Mutating a minibinder against an HxlR family regulator

The target is an HxlR family transcriptional regulator from Ohtaekwangia koreensis.

Target sequence: MVAKKENSTNSLNNKVLTKCPMSYTIEMIGGRWKTIILYQLRNDSLRFGQLKKMLPLITEKMLAQQLKQLEIDGLVVRDAKKAIPPHVEYYLSESGKTLLPILTSMADWGQNHNPLTKEC

Starting binder: SDEEERAIEEAARRIREAAEAGDREALERAFEVFKVLLVRRYGIKLSFLEQIEEAFLESFDEAMRS

The two are predicted to dock like this:
């Protein structure tokens, strides 16, 4: 049986599903990951690996999918640097930056009212 | 323009104020204004703005339950 577990020995593996079920649903639909990714880009351009490190719960496959969709939607710019070695950075477009006041409010709200949203 | 940016900032501020007041109907109304402005000014997909709104409301609803 694959059912899971409120089992204390494996609670970390089920953390997103049991402690933050709303976050798991949003991860699969992609809405929360997009807002979280946009927020992480608020101060600087970042490489894929930097974003993944900041968001340990997202899979690499999901992160790549979300970044691609954000690029298609015009909210994130994918900048393929011709430096040596070549690398890719991501940053907010001008339209993406317009979302920062709301994203900042969501982050402040989570800190002040619900610490579980910080883990997500 | 500066006026459009101020209107967008005002709408975002009203969203925060409605959330702090615990007023879900005011929150939804402020989000409607915010979404219209961003679609008009920047062409941001309405469906994505609705996803942002949904995430905000889910967090708001959870906070109000405690």
């Amino acid at each position: 049986m694959v059912a899971k577990k409120e089992n204390s020995t494996n609670s970390l593996n089920n953390k997103v599903l049991t402690k933050c079920p709303m976050s798991y649903t949003i991860e699969m639909i992609g809405g929360r990951w997009k807002t979280i990714i946009l927020y992480q880009l608020r101060n600087d351009s970042l490489r894929f690996g930097q974003l993944k490190k900041m968001l340990p719960l997202i899979t690499e496959k999901m992160l790549a999918q979300q970044l691609k969709q954000l690029e298609i939607d015009g909210l994130v710019v994918r900048d393929a640097k011709k430096a040596i070695p070549p690398h890719v950075e991501y940053y907010l477009s001008e339209s993406g930056k317009t979302l920062l006041p709301i994203l900042t409010s969501m982050a402040d709200w989570g800190q002040n009212h619900n610490p579980l949203t910080k883990e997500c | 323009s500066d006026e459009e940016e101020r209107a967008i900032e005002e709408a975002a501020r009203r969203i925060r104020e409605a959330a702090e007041a615990g007023d879900r109907e005011a929150l939804e109304r402020a989000f409607e204004v915010f979404k219209v402005l961003l679609v008009r000014r920047y062409g941001i997909k309405l469906s994505f703005l609705e996803q942002i709104e949904e995430a905000f409301l889910e967090s708001f609803d959870e906070a109000m339950r405690s």

All structures here are models of the complex, and all binding outcomes are predicted rather than measured.

Problem: The starting binder is our first reference, the design to beat. What does Leu38Ile do in its second helix?

Solution: Computed binding goes down. Leucine rests against target Thr98, whereas isoleucine only grazes Thr98 and Leu99. Branching nearer the backbone probably fits less well.

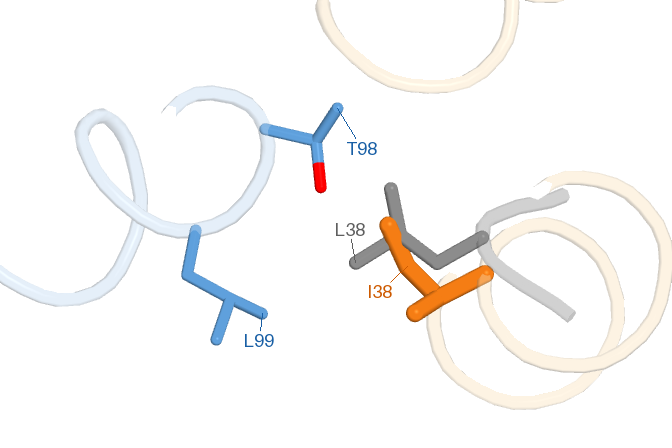
Leu38Ile, with the old side chain in gray, the new in orange, and target Thr98 and Leu99 in blue. Throughout, dashed lines are the polar contacts of just the one model drawn; the text follows the consensus of the predictions, so the two can differ.

Problem: What follows from Phe56Val, in the third helix?

Solution: It is predicted to destabilize the complex greatly. The ring lies against target Ile102, Ser105 and Met106, and with valine the binder cannot be placed reliably. Valine may be too small to cover this mostly nonpolar patch.

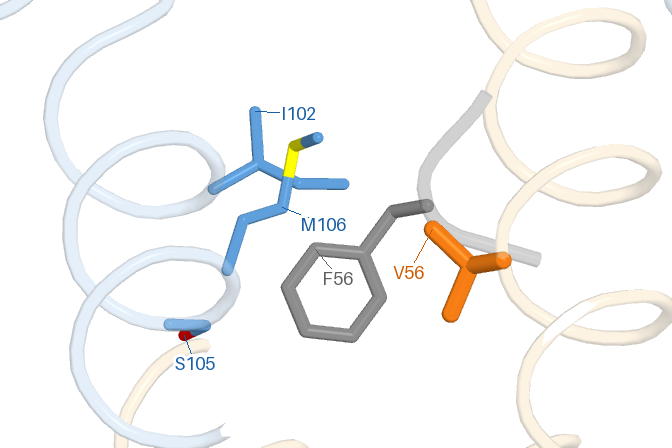
Phe56Val beside target Ile102, Ser105 and Met106.

Problem: How does Glu20Trp fare in the first helix?

Solution: It is expected to reduce affinity. Both side chains merely brush target Trp109, so the added ring apparently finds little to hold.

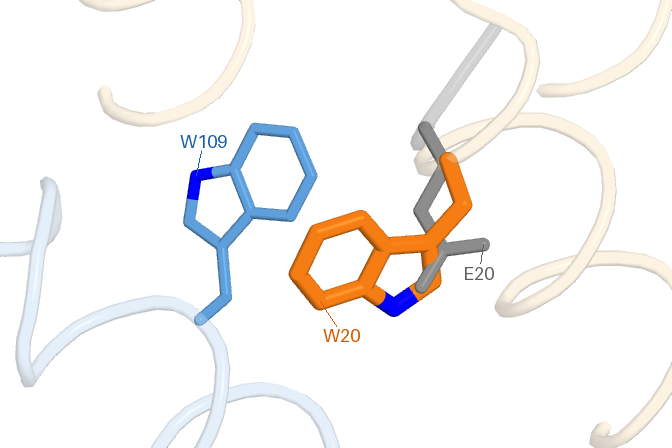
Glu20Trp near target Trp109.

Problem: What happens with Gln51Glu/Ala55Val/Ser59Met, all in the third helix?

Solution: Computed binding goes up, and this becomes the reference. Three marginal positions now engage the target: Glu51 meets its Arg32, Val55 its Ile29, Arg32 and Met106, and Met59 its Met106 and Trp109. Binder Glu54 also gains a salt bridge to that arginine. Better nonpolar filling and charge pairing may both contribute, but no single mutation can take the credit.

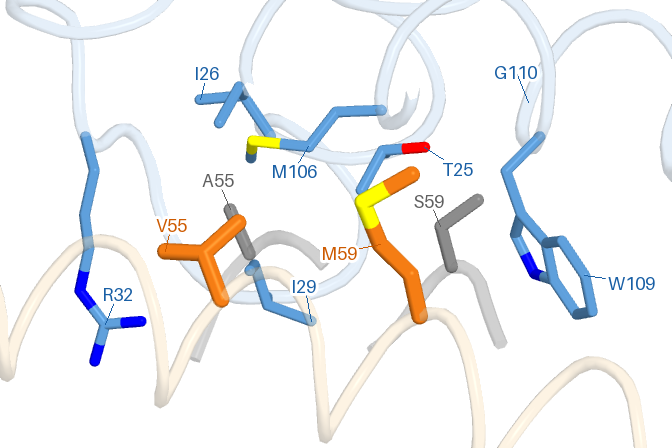
Ser59Met and Ala55Val among target Ile29, Arg32, Met106 and Trp109.

Problem: Near the binder's C-terminus, what does Met64Leu do?

Solution: It is predicted to be neutral, so the reference stands. Methionine's contact with target Trp109 disappears, which suggests that it contributes little.

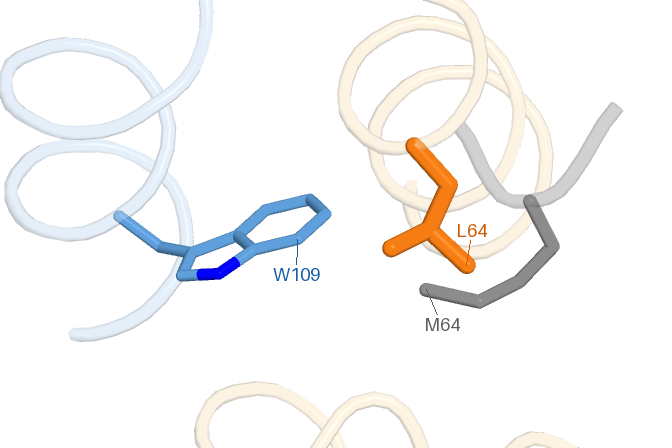
Met64Leu with target Trp109.

Problem: What about Tyr42Arg, in the second helix?

Solution: It is expected to enhance affinity and is carried forward. Tyrosine touches target Ser95 and Thr98, while arginine keeps only Thr98. Elsewhere, binder Glu20 settles against target Trp109 and binder Ile52 against target Met106, but the local contacts do not explain the gain.

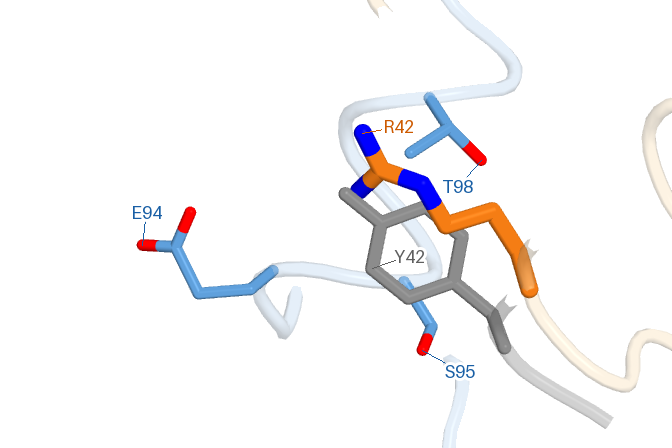
Tyr42Arg beside target Glu94, Ser95 and Thr98.

Problem: How does the complex respond to Met59Lys, in the third helix?

Solution: The mutation is expected to hurt. Methionine spans target Thr25, Met106 and Trp109, and lysine retains only Trp109. A charged tip probably suits this largely nonpolar site poorly.

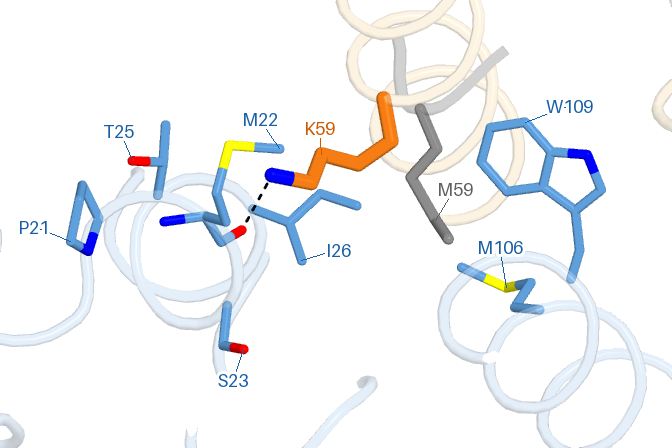
Met59Lys among target Thr25, Met106 and Trp109.

Problem: One position along, what does Phe60Ile do?

Solution: It is predicted to stabilize the complex and joins the reference. Either residue contacts target Trp109, but binder Met59 now reaches target Pro21 and Met22, and binder Glu58 reaches target Thr25. Other contacts drop away, so the smaller side chain may let the helix settle differently.

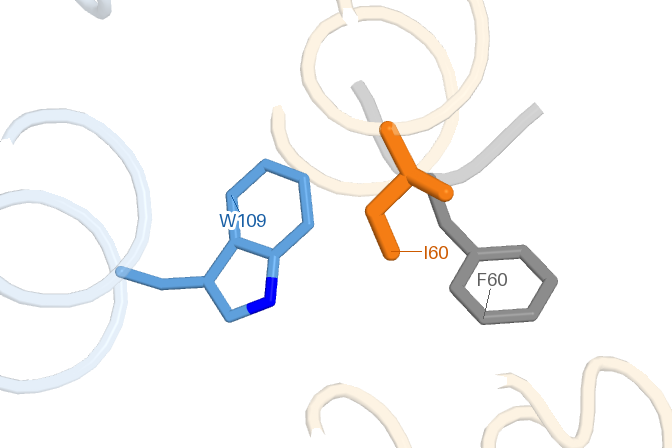
Phe60Ile next to target Trp109.

Problem: Early in the third helix, what comes of Phe48Met?

Solution: Computed binding goes down sharply. The ring sits among target Lys34, Leu38, Leu75 and Leu99, whereas the variant has no dependable modeled placement. Flexible methionine may anchor this end of the helix poorly.

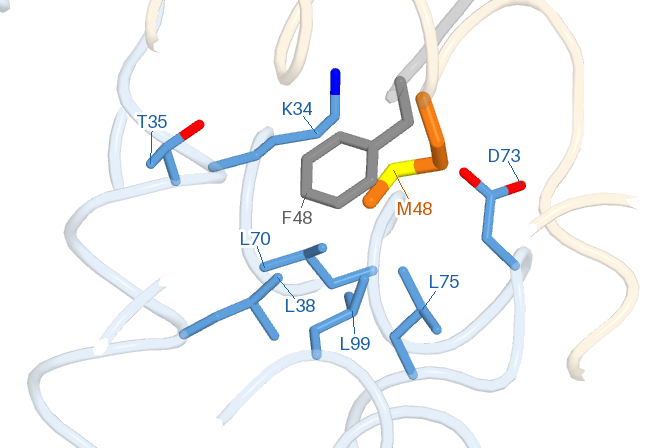
Phe48Met laid onto the earlier design's pose, with target Lys34, Leu38, Leu75 and Leu99.

Problem: A turn further on, how does Glu51Phe fare?

Solution: It is predicted to be strongly deleterious. Phenylalanine keeps the contact with target Arg32 and adds Gly31, but binder Glu20 loses target Trp109 and His113. A rigid ring here may shift the whole binder.

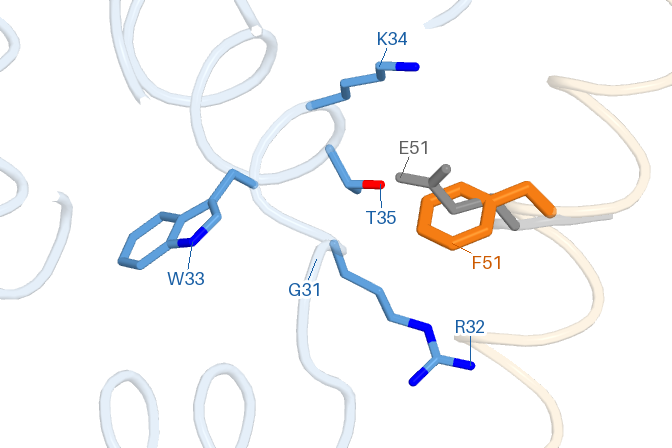
Glu51Phe beside target Gly31 and Arg32.

Problem: In the same helix, what does Ile52Gln/Glu54Asp/Val55Trp do?

Solution: A large drop in affinity is expected, and the binding geometry becomes uncertain. In the reference, Ile52 touches target Ile102 and Met106, Glu54 pairs with target Arg32, and Val55 lies against target Ile26, Arg32 and Met106. Added polarity, shorter reach or excess bulk could each be responsible.

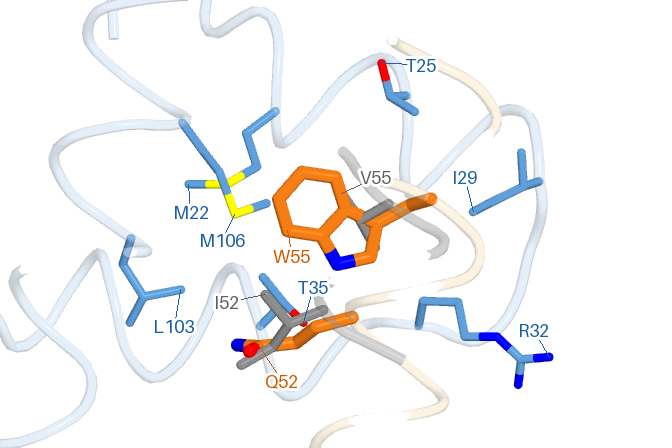
Val55Trp and Ile52Gln laid onto the earlier design's pose, with target Arg32, Thr35 and Met106.

Problem: Ala19Phe/Leu38His/Phe56Ile puts one mutation in each helix. What results?

Solution: Computed binding goes far down. Phe19 adds target Ser105 to its Trp109 contact, His38 hydrogen bonds to target Thr98, and Ile56 trades target Trp109 for Ile102. Binder Glu20 loses target Trp109 and His113. New contacts need not make a better design, and this trial cannot single out a cause.

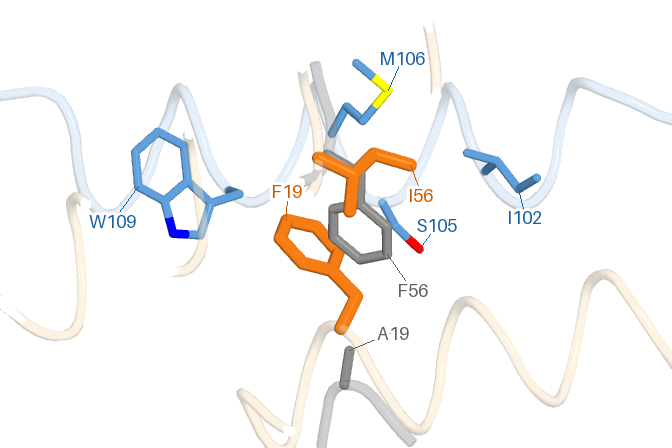
Ala19Phe and Phe56Ile near target Ile102, Ser105, Met106 and Trp109, with the old binder laid onto the new pose.

Problem: Back at the start of the third helix, what does Phe48Leu do?

Solution: It is predicted to be beneficial and is kept. Leucine holds target Lys34 and Leu38 while releasing Leu75 and Leu99. Binder Glu51 gains hydrogen bonds to the backbone of target Lys34 and Thr35, and to the Thr35 side chain. Smaller than phenylalanine and less flexible than methionine, leucine may seat the helix more snugly.

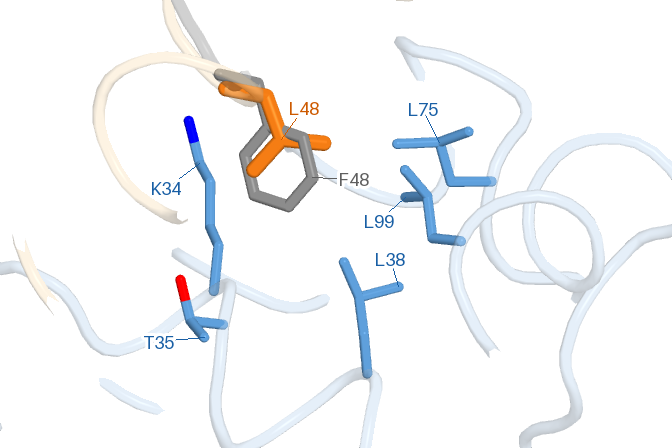
Phe48Leu among target Lys34, Thr35, Leu38, Leu75 and Leu99.

Problem: Midway along that helix, what is the effect of Phe56Ser?

Solution: It is expected to hurt badly. Serine keeps target Met106 but loses Trp109, and binder Ile52 and Val55 both lose Met106. Taken with the valine trial, this suggests that the ring supports the surrounding nonpolar cluster.

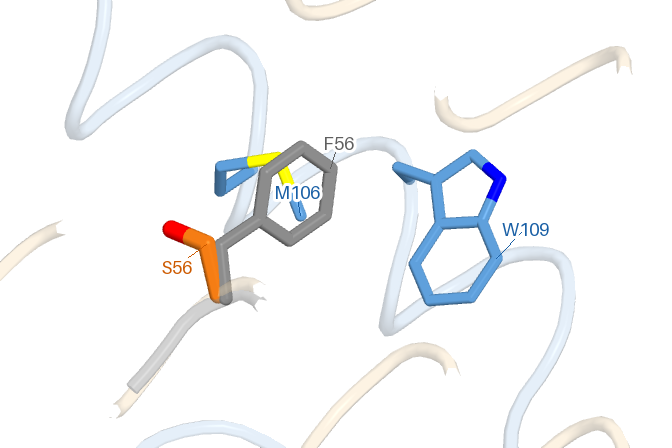
Phe56Ser with target Met106 and Trp109.

Problem: Across the second and third helices, how does Arg42Tyr/Glu54Asp/Val55Ala fare?

Solution: It is predicted to destabilize the complex severely. Tyr42 still touches target Thr98, but Asp54 gives up the salt bridge to target Arg32. Ala55 only skims target Arg32 and Met106, where valine meets both as well as Ile26 and Thr35. The shortened side chains plausibly cost something, as may undoing Tyr42Arg.

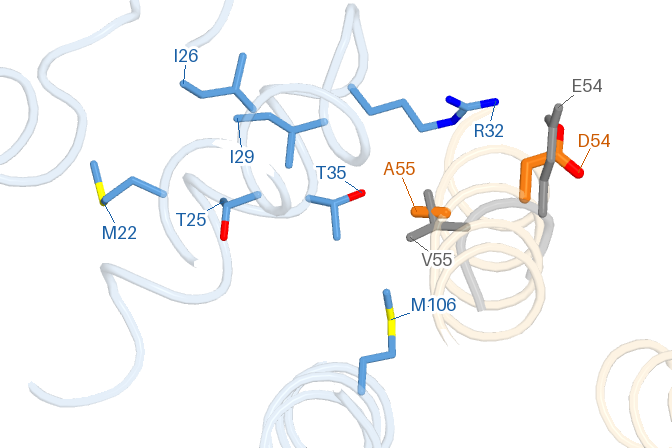
Val55Ala and Glu54Asp near target Ile26, Arg32, Thr35 and Met106.

Problem: What does Glu51Met do in the third helix?

Solution: Computed binding is about unchanged, and glutamate stays. Methionine forfeits the hydrogen bonds but lies along target Arg32 and Lys34. Nonpolar contact may compensate, so those bonds appear replaceable.

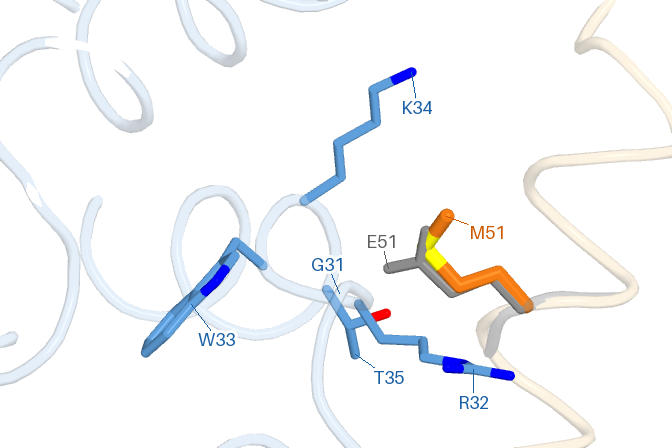
Glu51Met beside target Arg32, Lys34 and Thr35.

Problem: In the loop before the third helix, what follows from Ile44Asn?

Solution: It is expected to reduce affinity greatly, and no trustworthy arrangement of the complex emerges. Isoleucine makes only glancing contact with target Leu75, Ser95, Thr98 and Leu99, which hardly explains so large an effect. It may help shape the loop.

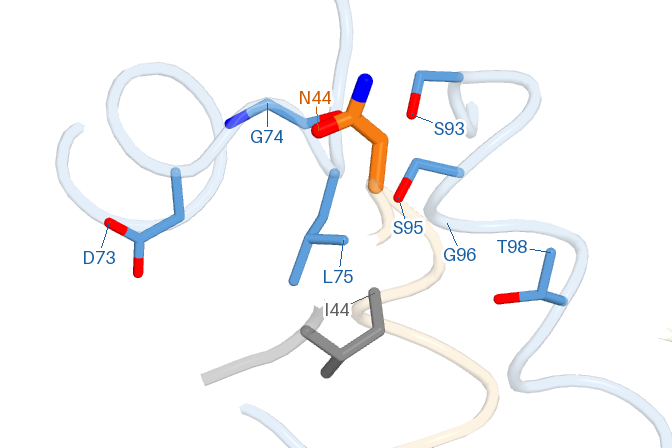
Ile44Asn laid onto the earlier design's pose, with target Leu75, Ser95 and Thr98.

Problem: How does Val55Leu fare in the middle of the third helix?

Solution: It is predicted to be deleterious. Leucine keeps target Ile26, Thr35 and Met106 but loses Arg32, while binder Leu48 comes away from target Lys34 and Leu38. The longer side chain may lever the helix outward.

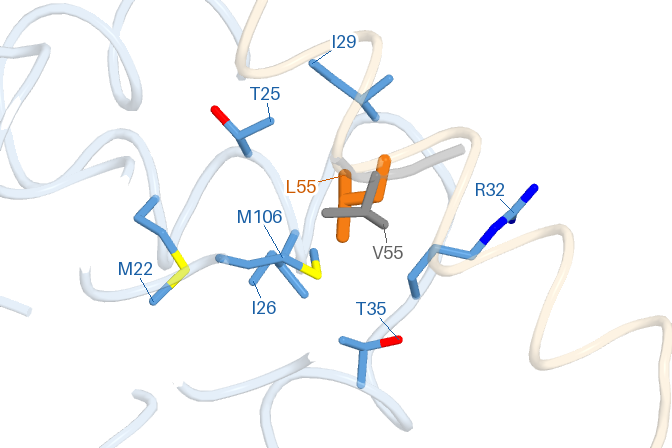
Val55Leu among target Ile26, Arg32, Thr35 and Met106.

The best design overall carries Tyr42Arg/Phe48Leu/Gln51Glu/Ala55Val/Ser59Met/Phe60Ile. Its computed binding is far better than the starting binder's, and its interface is modeled with confidence.

Final binder: SDEEERAIEEAARRIREAAEAGDREALERAFEVFKVLLVRRRGIKLSLLEEIEEVFLEMIDEAMRS

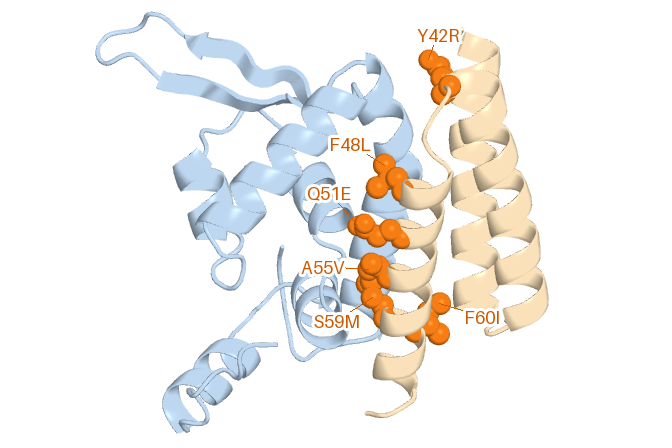
The whole final complex, with the target pale blue, the binder pale orange and side chains that differ from the start as orange spheres.

For this target, the predictions favor a third helix whose nonpolar face covers target Met106 and Trp109 and extends to target Lys34 and Leu38. On the binder, that means leucine at 48, the aromatic ring at 56, methionine at 59 and isoleucine at 60, with a modestly sized valine at 55 and Ile52 retained.

Around this core, the favored binder pairs Glu54 with target Arg32 and Lys45 with target Asp73, while its first helix lies along target Pro101, Ile102 and Trp109, though these features are largely untested on their own. Binder position 51 accepts flexible glutamate or methionine, 42 prefers arginine to tyrosine, and Leu38 and Ile44 are worth keeping despite their light contacts.

The predictions disfavor shrinking binder Phe56, enlarging Val55, and placing lysine at 59, methionine at 48, asparagine at 44, phenylalanine at 51 or tryptophan at 20.